Fitting a nanobody to the Rickettsia antidote protein HigA

This site on HigA, an addiction module antidote protein from Rickettsia, posed a problem of mixed chemistry. Its helices and loops presented aliphatic and aromatic side chains, which favor burial, alongside polar groups that need hydrogen-bond partners once water is displaced.

Target sequence: MEPMGISQSKLARDIDVPVTRINNIIKHHRSISPDTALRLGKYFNINPRWWMNMQNQYDLELAEDEGWKITEDRIRTFSMAS

Starting nanobody sequence: EVQLVESGGGLVQAGGSLRLSCAASGFTFSAHFMDWYRQAPGKQRVVVASITPLVNTHYSNSVKGRFTISRDNAKNTVYLQMNSLKPEDTAVYYCAANYSPGGIILAFYWGQGTQVTVSS

Here is the predicted structure of the unmutated complex.
């Protein structure tokens, strides 16, 4: 049975943005803009600050899992010559 | 089919504690954000706690320090430990799940709700 999901086209219409905006956000896996967060917050009745904070936490988790441990060793830590 | 089944609600005196559980099935539990919402009589449903697929948590200011959300991916279950309960916490509590690639909510599921009543 179909979940209670929403197509990208319906979402775009309902929050008044081009469907390409929705597709590009999903494609790039980046934090949504404040404008998009406000629109999603209105549509889903969710505090936009709440949603942006959760998305930032999740995006950081994903970046860490995508090979950060390998990349981390190549990056220096800023030091104050003392 | 998607199911979210809450349990653990009830009547409790102010200062007391309850532990809510939400058993999930019909979707990849570990890939979903899990939330607890509540709806007081005559009010809109609002989120009180959320937990990411990688177990980071966030709380509304009204419950921070008193409520703890947790998840057990092996049992497909999310929990809400509610301590130091106040009459203002009286509401129907709903478990919710969402799949949100890139911050775009593409799937959103609700449970049936469980009543929590805190008496003074």
């Amino acid at each position: 049975m179909e979940p209670m999901g929403i197509s990208q086209s319906k979402l775009a219409r309902d929050i008044d943005v081009p469907v390409t905006r929705i597709n590009n956000i999903i494609k790039h896996h980046r934090s949504i803009s404040p404008d998009t967060a406000l629109r999603l917050g209105k549509y889903f009745n969710i505090n936009p600050r709440w949603w942006m904070n959760m998305q930032n936490q999740y995006d950081l988790e994903l970046a860490e899992d995508e090979g950060w441990k390998i990349t981390e060793d190549r990056i220096r830590t800023f030091s104050m010559a003392s | 089919e998607v199911q979210l089944v809450e349990s653990g609600g009830g009547l409790v005196q102010a200062g007391g504690s309850l532990r809510l559980s939400c058993a999930a099935s019909g979707f990849t539990f570990s890939a979903h954000f899990m939330d607890w919402y509540r709806q007081a009589p005559g009010k809109q449903r609002v989120v009180v706690a959320s937990i990411t697929p990688l177990v980071n948590t966030h709380y509304s200011n009204s419950v921070k320090g008193r409520f703890t959300i947790s998840r057990d991916n092996a049992k497909n279950t999310v929990y809400l430990q509610m301590n130091s309960l106040k009459p203002e916490d009286t509401a129907v509590y709903y478990c919710a799940a969402n799949y949100s690639p890139g911050g775009i909510i593409l799937a959103f599921y609700w449970g049936q709700g469980t009543q929590v009543t805190v008496s003074s």

All structures and binding outcomes here were computed, and none was measured experimentally. Residues were numbered sequentially along each chain, without an antibody scheme. Each trial mutated the best nanobody so far, called the baseline, and was compared with it.

Trial 1. F33E, S50M and H58Y together were predicted to weaken binding. The nanobody's Phe33, in CDR1, had rested against target Trp51, Met54 and Tyr58. In CDR2, Ser50 and His58 had covered target Trp50 and Met54, with the serine hydrogen-bonding to that tryptophan. The variant could not be placed reliably, but a charge among nonpolar residues was one plausible cost.

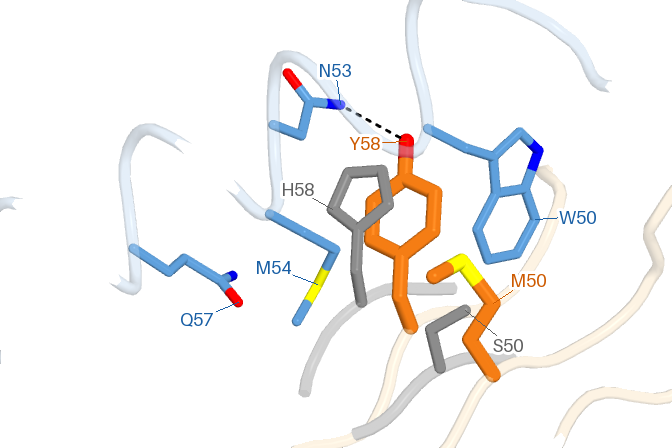
H58Y and S50M, with old side chains in gray and new ones in orange, beside target Trp50, Asn53, Met54 and Gln57 in blue. In every panel, a dashed line is a polar contact in that particular model; some don't hold up in repeat predictions, and the text doesn't count them.

Trial 2. N56S was predicted to strengthen binding and entered the baseline. Like the asparagine, this CDR2 serine touched and hydrogen-bonded to target Glu61, but its backbone also bonded to the glutamate. The shorter side chain may have let the loop approach more closely.

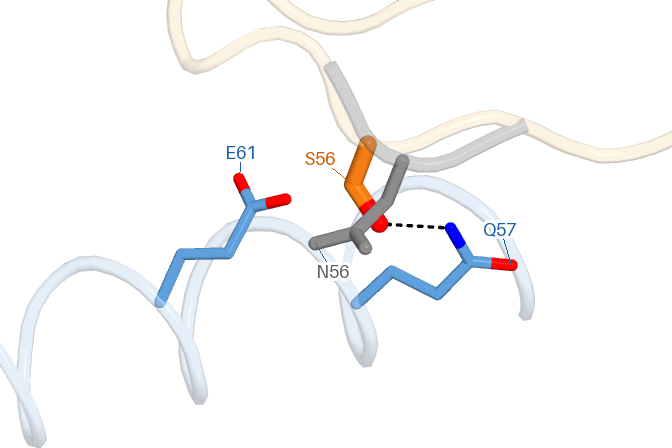
N56S beside target Gln57 and Glu61.

Trial 3. With I51V, T52V and G103E, predicted affinity was far lower. In CDR2, Ile51 had only grazed target Met54, while Thr52 had hydrogen-bonded to target Glu61. The backbone of CDR3's Gly103 had bonded to target Trp51 and Gln55. No dependable structure emerged, so losing the threonine hydroxyl and crowding the glycine site both remained possible causes.

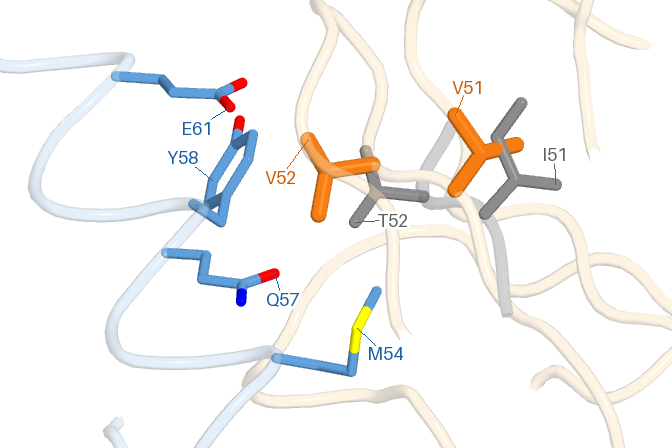
T52V and I51V near target Met54, Gln57, Tyr58 and Glu61.

Trial 4. P101I left predicted affinity essentially unchanged, and the baseline stood. Both side chains at this CDR3 position lay against target Ile26. The nanobody's neighboring Gly102 gained a main-chain hydrogen bond with target Ile32, showing that an added bond need not bring a net gain.

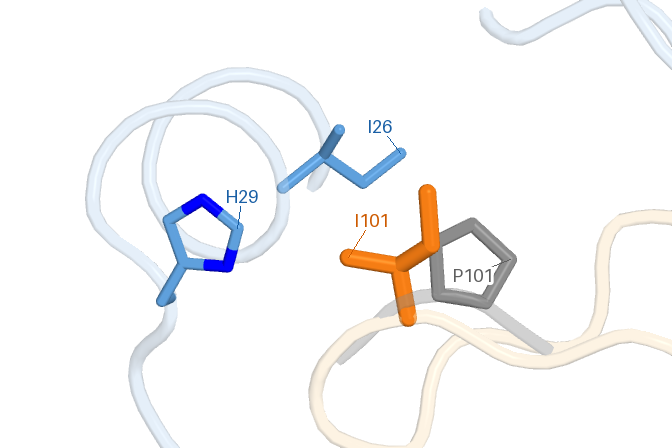
P101I beside target Ile26 and His29.

Trial 5. The combination of P53W, N98L and G103I was computed to be highly unfavorable. The nanobody's Pro53 had contacted target Tyr58, and its Asn98 had contacted target Trp51. The variant's placement was uncertain. As in trial 3, a side chain at nanobody position 103 may have obstructed backbone bonding, although neither trial isolated that mutation.

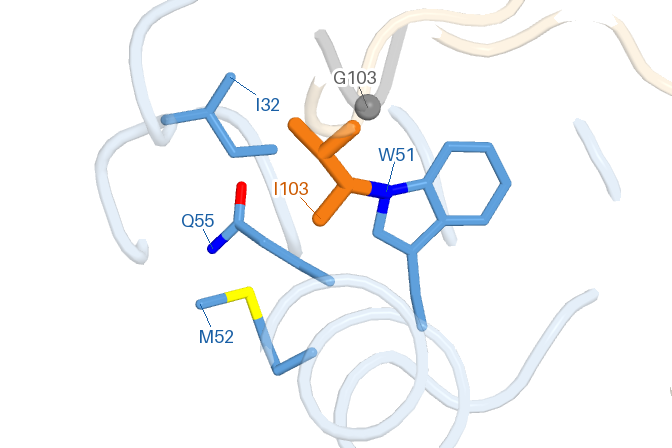
G103I among target Ile32, Trp51, Met52 and Gln55.

Trial 6. F33V, I104Y and L106M were predicted to destabilize the complex severely. CDR3's Ile104 had nestled among target Ile22, Ile25, Ile26 and Ile32, and its Leu106 had also touched target Ile26. The new arrangement could not be trusted. Tyrosine may have been too large and polar for that cluster, while valine offered less surface than nanobody Phe33.

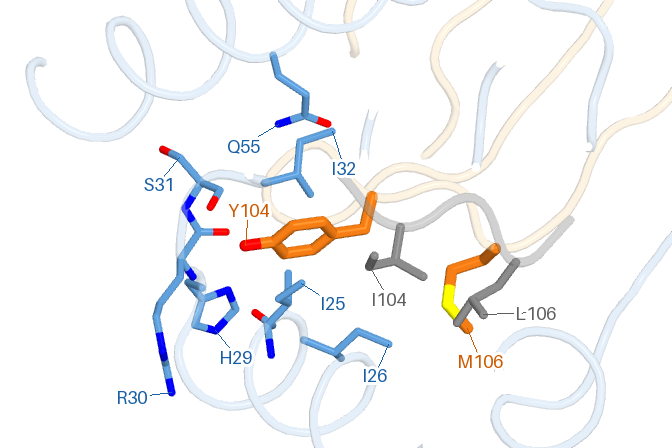
I104Y and L106M, overlaid on the baseline's pose, near target Ile25, Ile26 and Ile32.

Trial 7. The variant carrying H32Y, H58L and P101I was expected to be a much stronger binder and became the baseline. CDR1 position 32 made no lasting target contact before or after. Nanobody Leu58 covered target Trp50 and Met54 as histidine had, perhaps matching their nonpolar surfaces better. Nanobody Ile101 lay against target Ile26 and the bond from trial 4 reappeared, while nanobody Tyr109 left target Met4. Since P101I alone had been neutral, the gain probably required at least one of its companions.

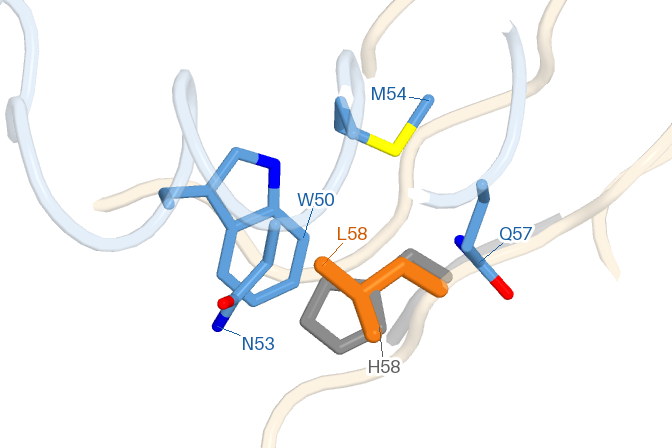
H58L beside target Trp50, Asn53, Met54 and Gln57.

Trial 8. V55Y, S100P and I104W were predicted to weaken binding greatly. The nanobody's Val55 had only brushed target Glu61, whereas its Ser100 had leaned on target Trp51. With no credible model of the complex, the cause stayed open: tryptophan might have overfilled the target's isoleucine cluster, or proline might have distorted CDR3.

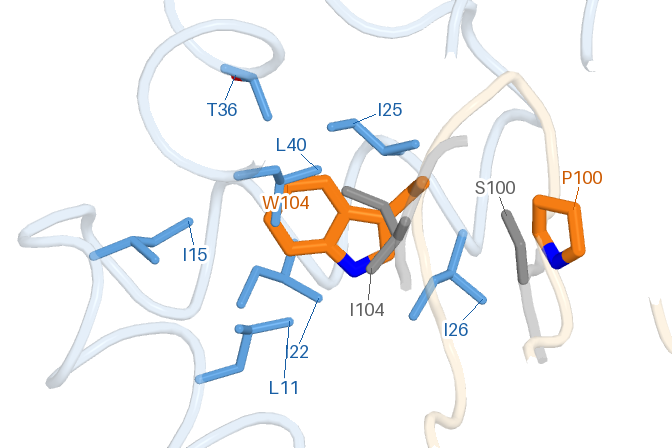
I104W and S100P with target Ile22, Ile25, Ile26 and their neighbors.

Trial 9. Predicted affinity was far lower with I104P alone. The mutation removed the isoleucine that had occupied the target's aliphatic cluster, and no reliable binding mode remained. Proline reaches less far and restricts the backbone, so both packing and loop shape may have suffered.

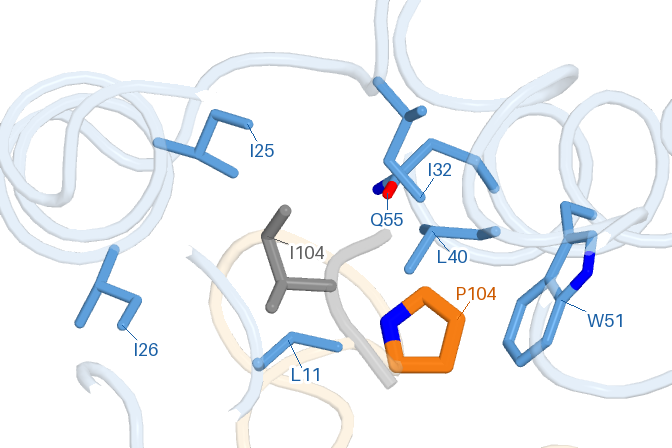
I104P near target Ile25, Ile26, Ile32 and Trp51.

Trial 10. A107Y was computed to be strongly unfavorable. This CDR3 alanine had made only glancing contact with target Gly5, and the variant's position was unresolved, so the contacts explained little. There may have been no room for a ring so near the target backbone.

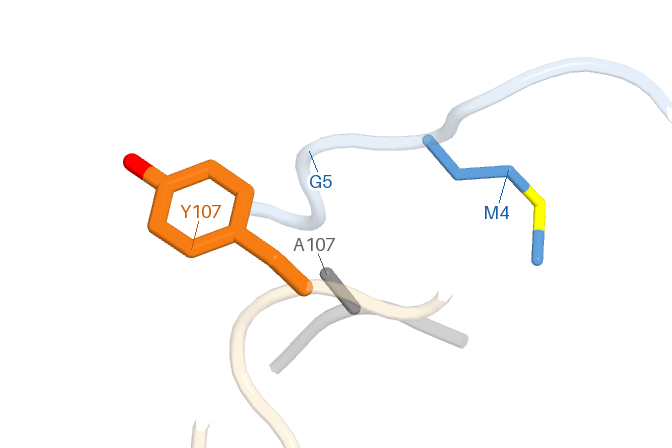
A107Y beside target Met4 and Gly5.

Trial 11. F33Y was predicted to destabilize the complex. The ring kept its contacts with target Trp51, Met54 and Tyr58 and added a hydrogen bond to target Gln55. However, nanobody Thr52 lost its bond to target Glu61, and nanobody Ser56 lost its packing there. Accommodating the hydroxyl may have cost more than it returned.

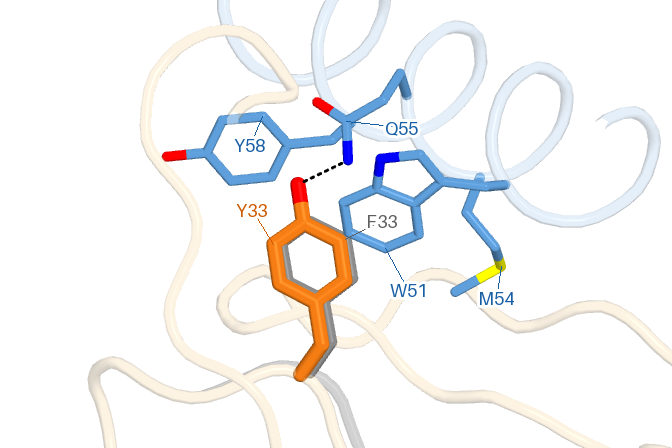
F33Y among target Trp51, Met54, Gln55 and Tyr58.

Trial 12. Predicted affinity was higher with N98I, which joined the baseline. This CDR3 position still touched target Trp51, but now with a hydrocarbon side chain, probably a better partner for the indole than a polar amide. Target Gln55 also gained packing from nanobody Phe33 and a hydrogen bond from nanobody Ser100.

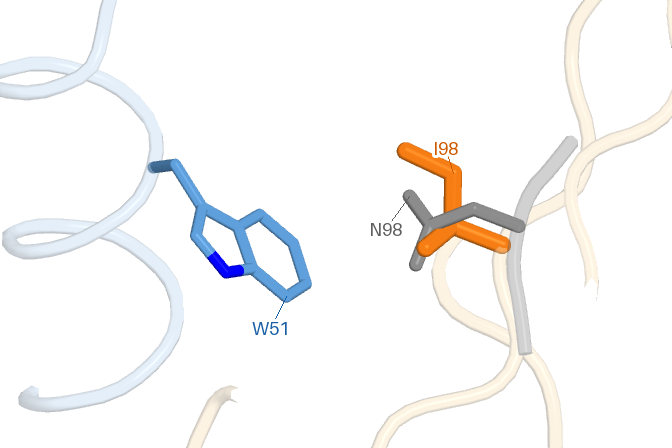
N98I beside target Trp51.

Trial 13. The L106K variant was expected to be a much weaker binder. CDR3's Leu106 had touched target Met4 and Ile26 while pairing its backbone with those of target Gly5 and Ile6. Lysine kept only the Ile26 contact. Its charge may have resisted burial and pulled the backbones apart.

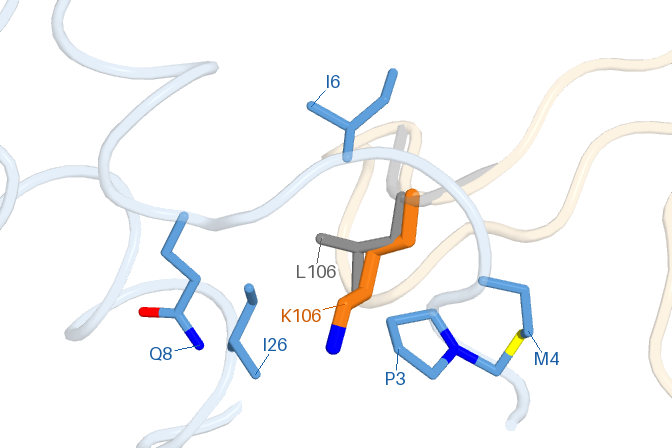
L106K near target Met4, Ile6, Gln8 and Ile26.

Trial 14. Y99P was predicted to destabilize the complex markedly. CDR3's Tyr99 had lacked any steady target contact. Proline gained a backbone bond to target Trp51, but the nanobody shifted, making new contacts with target Asn47 and Trp50. Its Ser56 lost the backbone bond to target Glu61, and its Ser100 left target Trp51 and Gln55. Position 99 therefore seemed to matter through loop shape.

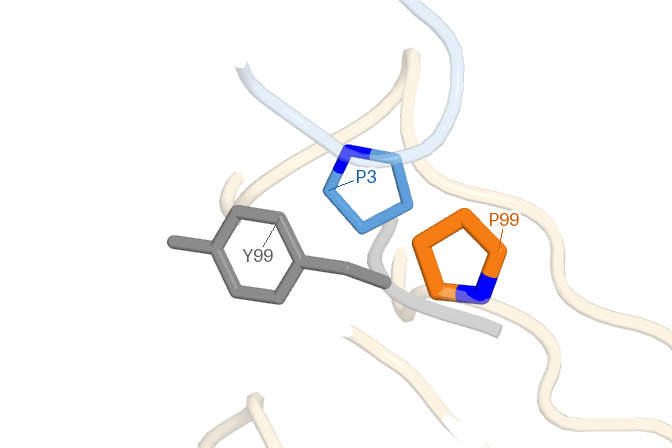
Y99P with target Pro3.

Trial 15. F33Y, now on the baseline containing Ile98, was again computed to be unfavorable. Tyrosine hydrogen-bonded to target Gln55 in place of phenylalanine's packing there, while nanobody Ser100 lost its own bond to that glutamine. Nanobody Tyr109 regained contact with target Met4. On both baselines, the new bond apparently came at the expense of an existing one.

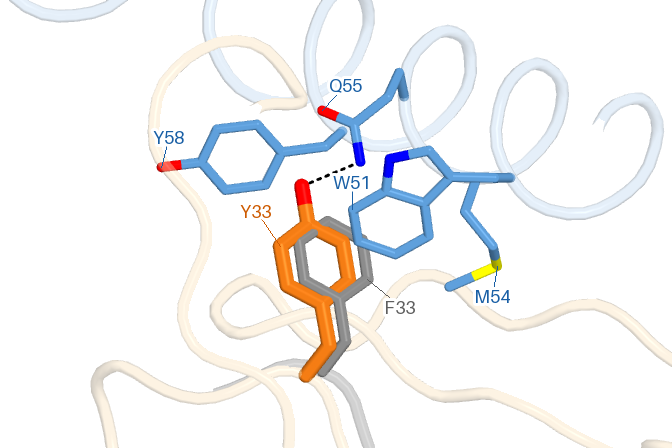
F33Y beside target Trp51, Met54, Gln55 and Tyr58.

Trial 16. F108L was computed to be about neutral and was not kept. CDR3's Phe108 had touched target Phe44 and Ile46, whereas leucine reached only the former. A new contact between nanobody Phe27 and target Pro3 may have offset the loss.

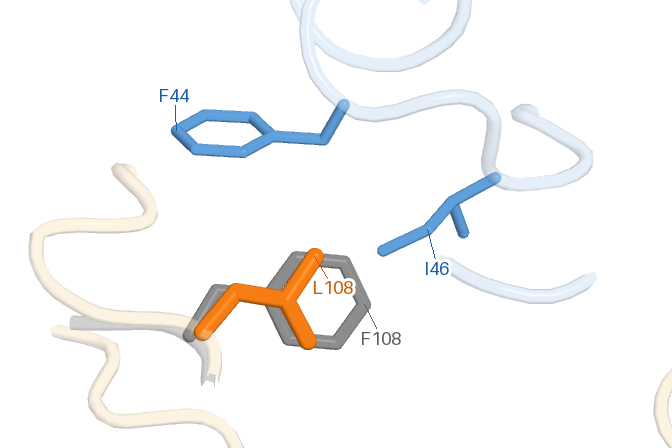
F108L beside target Phe44 and Ile46.

The best design was the variant from trial 12, carrying H32Y, N56S, H58L, N98I and P101I. Its interface was modelled with confidence, and its predicted affinity was far higher than that of the starting nanobody.

Final sequence: EVQLVESGGGLVQAGGSLRLSCAASGFTFSAYFMDWYRQAPGKQRVVVASITPLVSTLYSNSVKGRFTISRDNAKNTVYLQMNSLKPEDTAVYYCAAIYSIGGIILAFYWGQGTQVTVSS

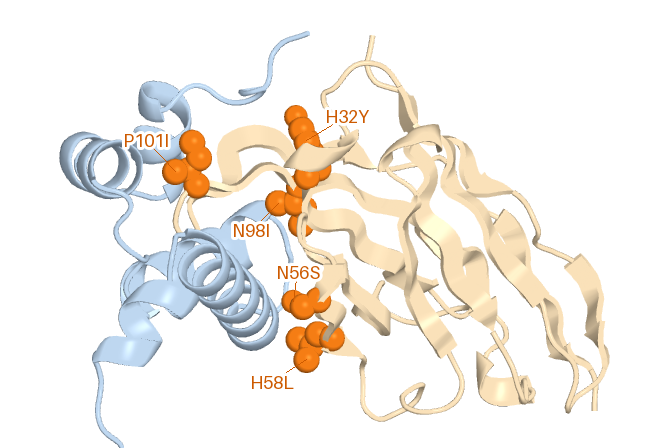
The final complex, with the target in pale blue, the nanobody in pale orange and side chains differing from the start as orange spheres.

Overall, the predictions favored closely fitted nonpolar side chains. In CDR3, these were Ile104 in the target's isoleucine cluster, Leu106 against target Met4 and Ile26, and Ile98 and Ile105 against target Trp51. Elsewhere, nanobody position 33 preferred phenylalanine to tyrosine, and nanobody Leu58, introduced only in combination, covered target Trp50 and Met54. Small nanobody residues supplied hydrogen bonds: Ser50 to target Trp50, Thr52 and Ser56 to target Glu61, and Ser100 and the Gly103 backbone to target Gln55. Nanobody positions 101 and 108 tolerated the nonpolar exchanges tried.

The predictions disfavored proline at nanobody positions 99 and 104, lysine at 106 and tyrosine at 107. Less certainly, because other mutations accompanied them, they also argued against replacing the nanobody's Gly103 or putting a large aromatic ring at 104.